The target is a plasmid stabilization protein from Alphaproteobacteria: MQTVELSAKALKQLRSLPLVDRDVLLNKLQTFAQTGRGDVKKLKGSHFFRLRHGDWRAVFDRKDNVLFVLDIAHRRDIYK

The starting design is an antibody Fv: VH: EVQLVQSGAEVKKPGESLKISCKGSGYTLTSYSMHWVRQAPGQRLEWMGSILVVLGEAAYNQKFKDRFVFSLDTSVSTAYLQISSLKAEDTAVYYCARGYNGTLQYWGQGTTVTVSS VL: DIQMTQSPSSVSASVGDRVTITCSASQGISSYLNWYQQKPGKAPKLLIYHTNNLHSGVPSRFSGSGSGTDFTLTISSLQPEDFATYYCQYWTSSNITFGGGTKLEIK

Folding the sequences together gives this model.
Amino acid sequence: MQTVELSAKALKQLRSLPLVDRDVLLNKLQTFAQTGRGDVKKLKGSHFFRLRHGDWRAVFDRKDNVLFVLDIAHRRDIYK
Amino acid sequence: EVQLVQSGAEVKKPGESLKISCKGSGYTLTSYSMHWVRQAPGQRLEWMGSILVVLGEAAYNQKFKDRFVFSLDTSVSTAYLQISSLKAEDTAVYYCARGYNGTLQYWGQGTTVTVSS
Amino acid sequence: DIQMTQSPSSVSASVGDRVTITCSASQGISSYLNWYQQKPGKAPKLLIYHTNNLHSGVPSRFSGSGSGTDFTLTISSLQPEDFATYYCQYWTSSNITFGGGTKLEIK
Repeated sequence: MQTVELSAKALKQLRSLPLVDRDVLLNKLQTFAQTGRGDVKKLKGSHFFRLRHGDWRAVFDRKDNVLFVLDIAHRRDIYK
Repeated sequence: EVQLVQSGAEVKKPGESLKISCKGSGYTLTSYSMHWVRQAPGQRLEWMGSILVVLGEAAYNQKFKDRFVFSLDTSVSTAYLQISSLKAEDTAVYYCARGYNGTLQYWGQGTTVTVSS
Repeated sequence: DIQMTQSPSSVSASVGDRVTITCSASQGISSYLNWYQQKPGKAPKLLIYHTNNLHSGVPSRFSGSGSGTDFTLTISSLQPEDFATYYCQYWTSSNITFGGGTKLEIK
């Protein structure tokens, strides 16, 4: 059973989200960590994964007991 | 199973303070937002604000940013609402509720607070 | 700030009736609008989430619809246990707002 942890960058990004999106995205990450269910894809050419919530994306790494969130961005910002 | 159990009813005088507890079980308290909602007698529900441990801070409805303080004690899985300088208009039922998926899905039973001279 | 106006403020109805409750926003909102049922002396219970999704354990006679500024909760065939107060609730970027409530009473 994995726990969710966030990088300093990801925490700052989470704080900037609208209130409801903050709540829903965090809940989706926790659901994926506990059950493996969610809108998740492995990113090509890397060890990272991407979880989607509407226009928001969370990029994370999976280790034995930790789902470590590296980056959270709007899909517009990911294309930069 | 998720449960939120609140502390018992309070009868207070104006100017006093109180601290309402909301003990969570069946989930990891630190992983979800905790919300506080007030309902004065015969009135609508009012959102007071929320606290989310991962952010390390509370967000308050502007109406409630004075005299009301949210806190958490993760060692006992308990959220707190502290109200200082109580006024008669603080008479209400106070609910804690856990945020989930853009809803307030799990609610405490409510704590009735009566402030009278 | 987005204001939520619920109507009617009360309705008197009989078992078996179809009841419609509306919630109007002062400006267009997202689909993050929820409906709660509250019985006297009890905490609210979630009925409908995100406009039209039935919460687990809620009878199928409850339904929600709407978009933009206007949202509706419908009870297709009223049962004795449905007499309660109903609230809509919306999330803004920084706030949660409840409607004024609709009290559903037995005729």

The site is largely helical, with nonpolar L11, L14, L19, V20 and L26 among charged R15, R22 and D23 and polar N27 and Q30. Antibody residues are marked heavy or light and numbered sequentially along each chain; unmarked residues are the target's. All structures and binding outcomes here are computed predictions, not measurements.

## Trial 1

Problem: In CDR-L3, light T92 grazes L19 and V20, and light N95 grazes L19. What do light T92S and N95G do?

Solution: Predicted binding is weaker, and the complex cannot be modelled reliably. Glycine may loosen the loop, but the two mutations are not separated.

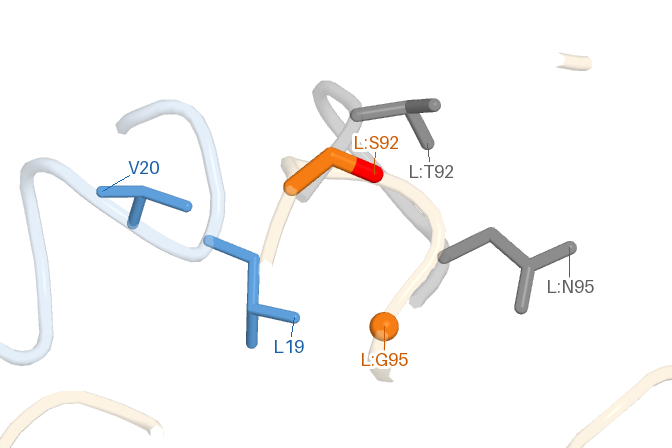
Light T92S and N95G, old side chains in gray and new in orange, with target L19 and V20 in blue. Dashes in these pictures mark polar contacts in a single prediction; some don't hold up in repeat predictions, and the text doesn't count them.

## Trial 2

Problem: Light I96, also in CDR-L3, just reaches L19. How does light I96F fare?

Solution: It is predicted to weaken binding. No dependable pose emerges to explain why, though the ring may be too bulky here.

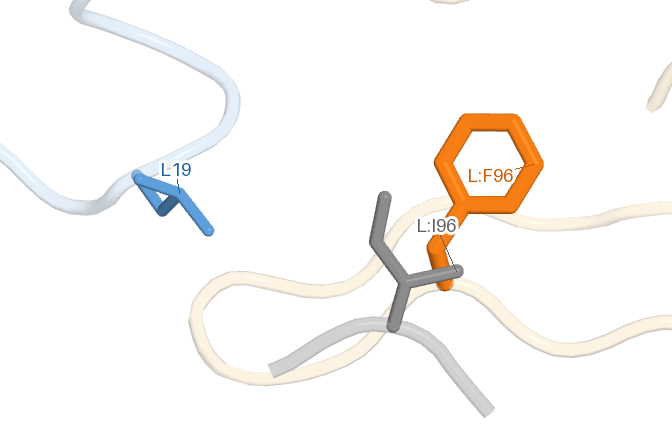
Light I96F with target L19.

## Trial 3

Problem: Heavy L52 in CDR-H2 rests on L26, heavy G102 in CDR-H3 skims V20, D23 and V24, and light I96 grazes L19. What follows from heavy L52I, heavy G102L and light I96L?

Solution: The predicted loss is large, and the antibody's placement is uncertain. Leucine may not fit where glycine lies against the helix, although any of the three could contribute.

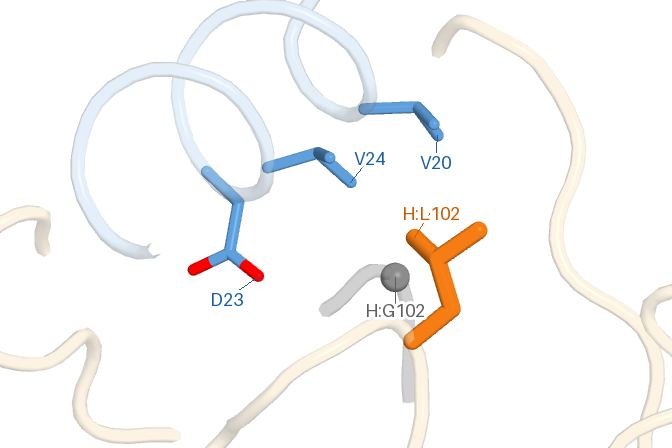
Heavy G102L with target V20, D23 and V24.

## Trial 4

Problem: Heavy L52 contacts L26, and heavy G99 brushes D23 and N27. Heavy L55 lies against L14, R15 and R22, with a backbone hydrogen bond to R15. What about heavy L52F, L55Q and G99A?

Solution: They are predicted to be tolerated, without gain, and are not kept. Heavy F52 adds R22, heavy Q55 trades the leucine's contacts for L11, and heavy A99 stays marginal. Contacts with N27 and P18 are lost elsewhere, so gains and losses may cancel.

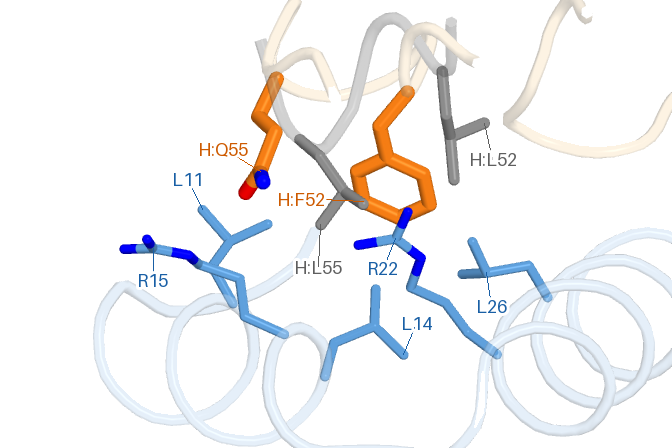
Heavy L55Q and L52F with target L11, L14, R15, R22 and L26.

## Trial 5

Problem: Heavy V54 in CDR-H2 sits on L26, while light T94's predecessor, light S94, only grazes L19. What do heavy V54I and light S94T do?

Solution: Predicted binding is stronger, and this becomes the working design. Heavy I54 reaches L6 as well as L26, while light T94 remains peripheral. The longer isoleucine plausibly covers more nonpolar surface, though it is not tested alone.

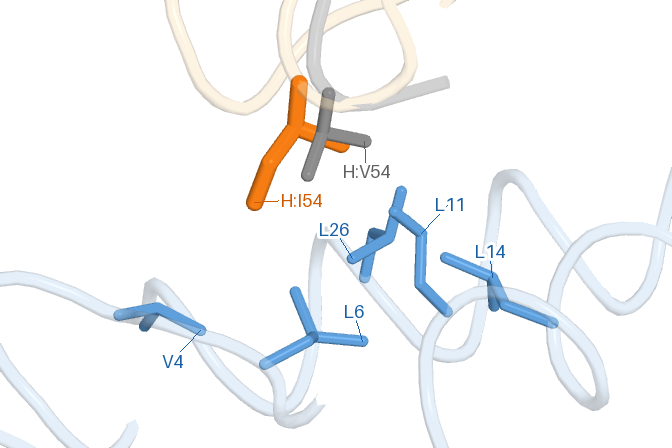
Heavy V54I with target V4, L6, L11, L14 and L26.

## Trial 6

Problem: Heavy S31 in CDR-H1 now only brushes L26, N27 and Q30. Light T51 has no lasting contact, and light T92 grazes L19 and V20. How do heavy S31L, light T51I and light T92S fare?

Solution: They bring a predicted gain, and all are carried forward. Heavy L31 settles against V4 and Q30, while neither light mutation adds contacts. Heavy E57 leans onto R15, and heavy I54 leaves L6 and L26 for L11. Extending the nonpolar patch to V4 is a likely but unproven cause.

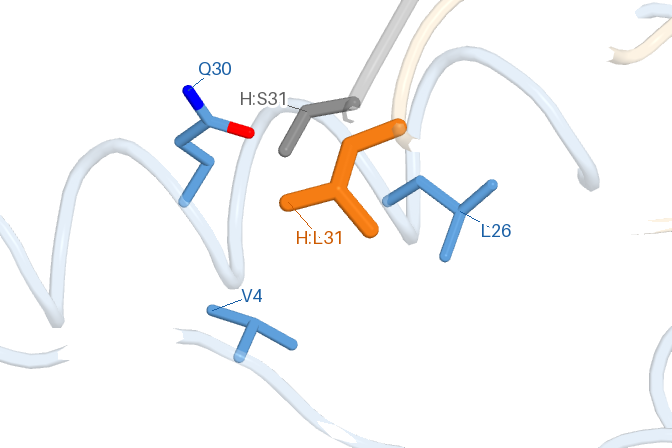
Heavy S31L with target V4, L26 and Q30.

## Trial 7

Problem: Heavy L55 now nestles against L11, L14 and R15. What does heavy L55W do?

Solution: It is predicted to be damaging. Tryptophan keeps those partners and adds R22, and heavy Y32 meets N27, but heavy E57 stops leaning on R15. The large ring may disturb the fit around that arginine.

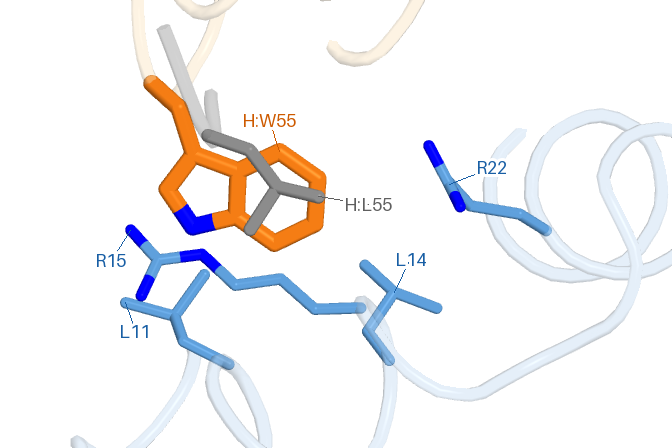
Heavy L55W with target L11, L14, R15 and R22.

## Trial 8

Problem: Heavy G102 skims V20 and V24, and light S92 skims L19 and V20. What follows from heavy G102Y with light S92T?

Solution: Predicted binding is much weaker. The tyrosine contacts V20 and V24 and hydrogen-bonds to H53, but light Y32 loses both valines and light W91 loses D23. Light T92 grazes only V20. Bulk at heavy 102 probably displaces the light chain's aromatics, consistent with trial 3.

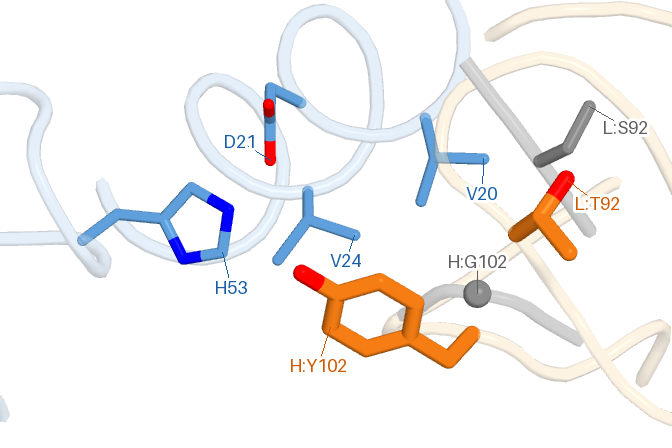
Heavy G102Y and light S92T with target V20, D21, V24 and H53.

## Trial 9

Problem: Heavy L55 covers L11, L14 and R15, while light N95 just reaches L19. What about heavy L55V with light N95G?

Solution: The pair gives a large predicted loss. Valine retains L14 and R15, with a backbone hydrogen bond to the latter, but misses L11. Heavy L31 also loses V4, and heavy W47 loses L19. Valine may be too short, and light G95, shared with trial 1, may loosen its loop.

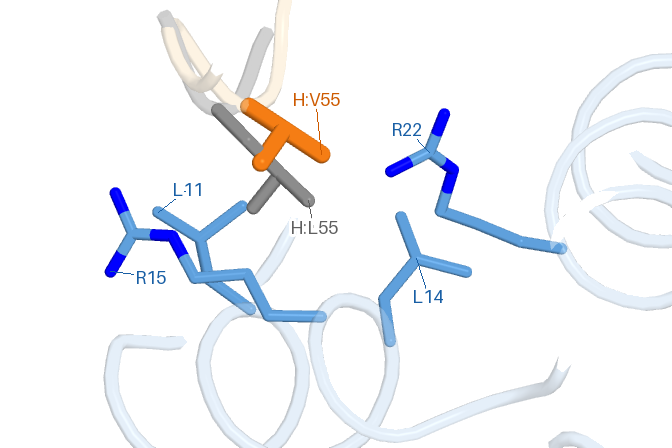
Heavy L55V with target L11, L14, R15 and R22.

## Trial 10

Problem: Heavy L31 contacts V4 and Q30, heavy H35 brushes D23, and heavy I54 rests on L11. How do heavy L31I, H35W and I54V fare?

Solution: They are predicted to weaken binding greatly. Heavy I31 adds L26, heavy V54 keeps L11, and heavy W35 has no stable target contact. These contacts explain little; tryptophan might crowd the antibody's own loops.

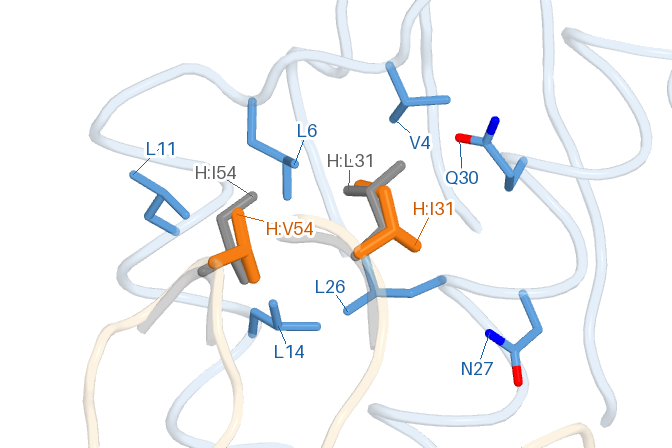
Heavy L31I and I54V with target V4, L11, L26 and Q30.

## Trial 11

Problem: Heavy N101 in CDR-H3 makes a backbone hydrogen bond to N27. What does heavy N101D do?

Solution: Predicted binding is essentially unchanged, so asparagine stays. Aspartate makes backbone hydrogen bonds to both D23 and N27, but placing its negative charge near D23 may offset the added bond.

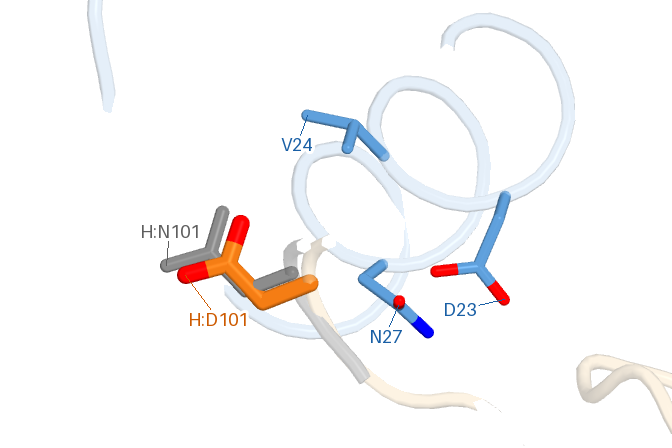
Heavy N101D with target D23, V24 and N27.

## Trial 12

Problem: Heavy L31 meets V4 and Q30, heavy L52 meets R22 and L26, and heavy I54 meets L11. What follows from heavy L31V, L52I and I54Y?

Solution: The result is a predicted loss. Heavy Y54 adds contact with L6 and hydrogen-bonds to its backbone, but heavy V31 swaps V4 for L26, which heavy I52 loses. The beta-branched replacements may lack leucine's reach.

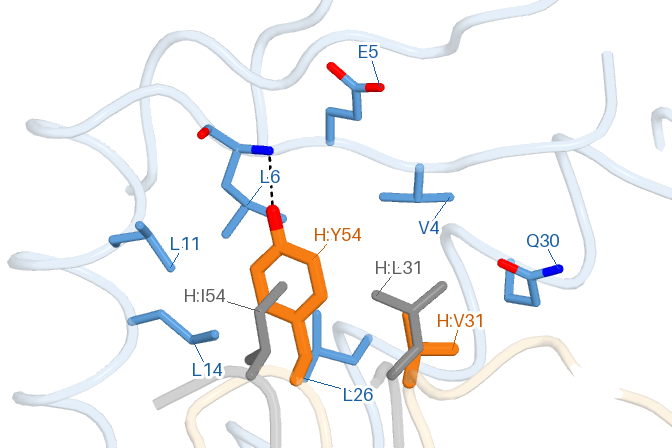
Heavy L31V and I54Y with target V4, L6, L11, L26 and Q30.

## Trial 13

Problem: Heavy Y100 in CDR-H3 lies against N27. How does heavy Y100N fare?

Solution: It is predicted to be advantageous and joins the working design. Asparagine only brushes D23 and N27, but heavy N101 now presses on N27 and gains a backbone hydrogen bond to D23, and heavy A59 meets L19. Heavy S33 loses its bond to D23. Removing the ring probably lets neighbouring residues sit closer.

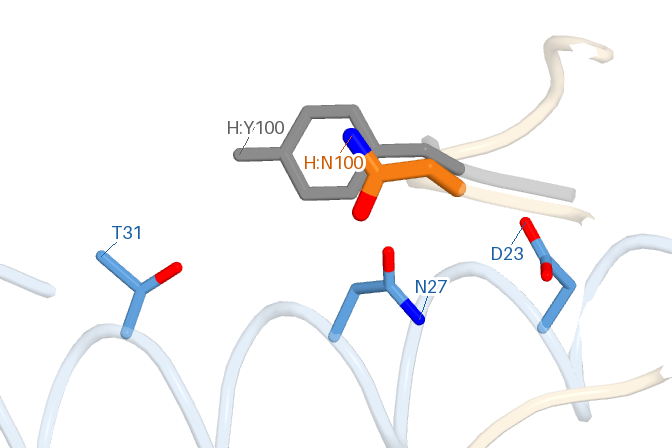
Heavy Y100N with target D23, N27 and T31.

## Trial 14

Problem: Heavy E57 forms a salt bridge with R15. Light S93 touches P18 and bonds backbone to backbone with L19, which light T94 grazes. What about heavy E57D with light S93M and T94F?

Solution: Predicted binding is far weaker, with no trustworthy pose. The shorter aspartate may strain the salt bridge, or the larger light residues may obstruct the backbone pairing.

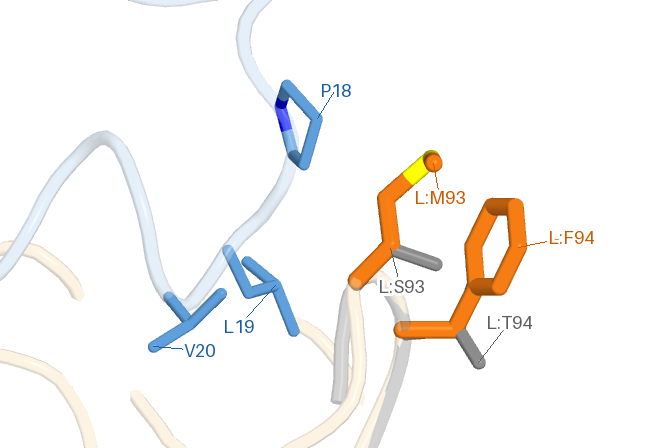
Light S93M and T94F, overlaid on the earlier design's pose, with target P18, L19 and V20.

## Trial 15

Problem: Heavy Y32 in CDR-H1 just reaches Q30, and heavy L52 lies across R22 and L26. What do heavy Y32N and L52I do?

Solution: They are predicted to be severely damaging. Heavy N32 hydrogen-bonds to N27, but heavy I52 scarcely reaches R22 and L26. Every trial containing heavy L52I loses ground, suggesting a poor shape, although it never appears alone.

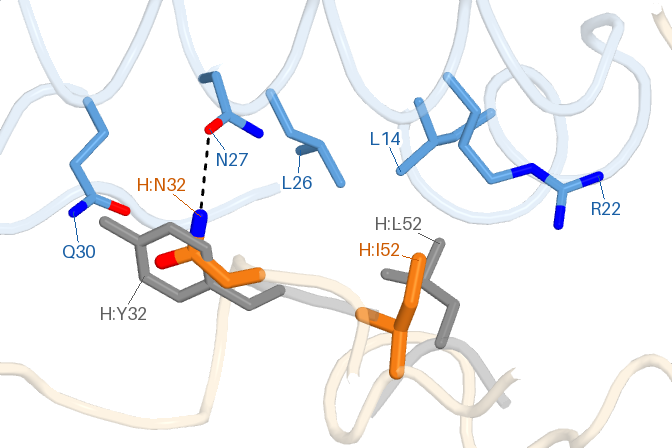
Heavy L52I and Y32N with target R22, L26, N27 and Q30.

## Trial 16

Problem: Heavy Y32 brushes Q30, and heavy E57 pairs with R15. What follows from heavy Y32N and E57W?

Solution: The predicted loss is large, and the binding geometry is unresolved. Tryptophan cannot form the salt bridge, but heavy Y32N, shared with trial 15, may also be responsible.

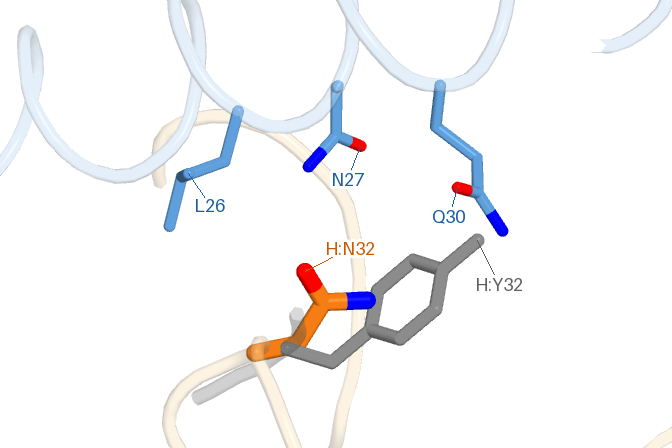
Heavy Y32N, overlaid on the earlier design's pose, with target L26, N27 and Q30.

## The final design

The best design comes from trial 13: VH: EVQLVQSGAEVKKPGESLKISCKGSGYTLTLYSMHWVRQAPGQRLEWMGSILVILGEAAYNQKFKDRFVFSLDTSVSTAYLQISSLKAEDTAVYYCARGNNGTLQYWGQGTTVTVSS VL: DIQMTQSPSSVSASVGDRVTITCSASQGISSYLNWYQQKPGKAPKLLIYHINNLHSGVPSRFSGSGSGTDFTLTISSLQPEDFATYYCQYWSSTNITFGGGTKLEIK

It carries heavy S31L, V54I and Y100N with light T51I, T92S and S94T. Predicted binding is far stronger than at the start, with moderate confidence in the modelled interface.

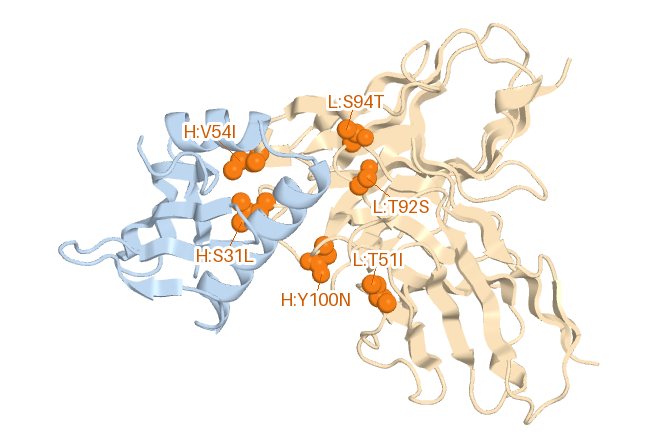
The final complex, target in pale blue and binder in pale orange, with side chains that differ from the start as orange spheres.

The predictions favor medium-sized aliphatic side chains over the target's nonpolar patch: heavy L31 on V4, heavy L52 on L26, heavy I54 on L11, and heavy L55 on L11 and L14. Beside them, glutamate at heavy 57 complements R15. In CDR-H3, they favor asparagine over tyrosine at heavy 100, and glycine at heavy 102, with heavy 101 and 102 making backbone hydrogen bonds to D23. Aromatic light Y32 and W91 cover V20, heavy W47 and A59 meet L19, and small light S93 pairs with the backbone of L19.

The clearest things to avoid are tryptophan at heavy 55 and phenylalanine at light 96, each predicted to weaken binding alone. Combined mutations also argue, less directly, against bulk at heavy 35 or 102, isoleucine at heavy 52, glycine at light 95, and replacing heavy Y32 or E57.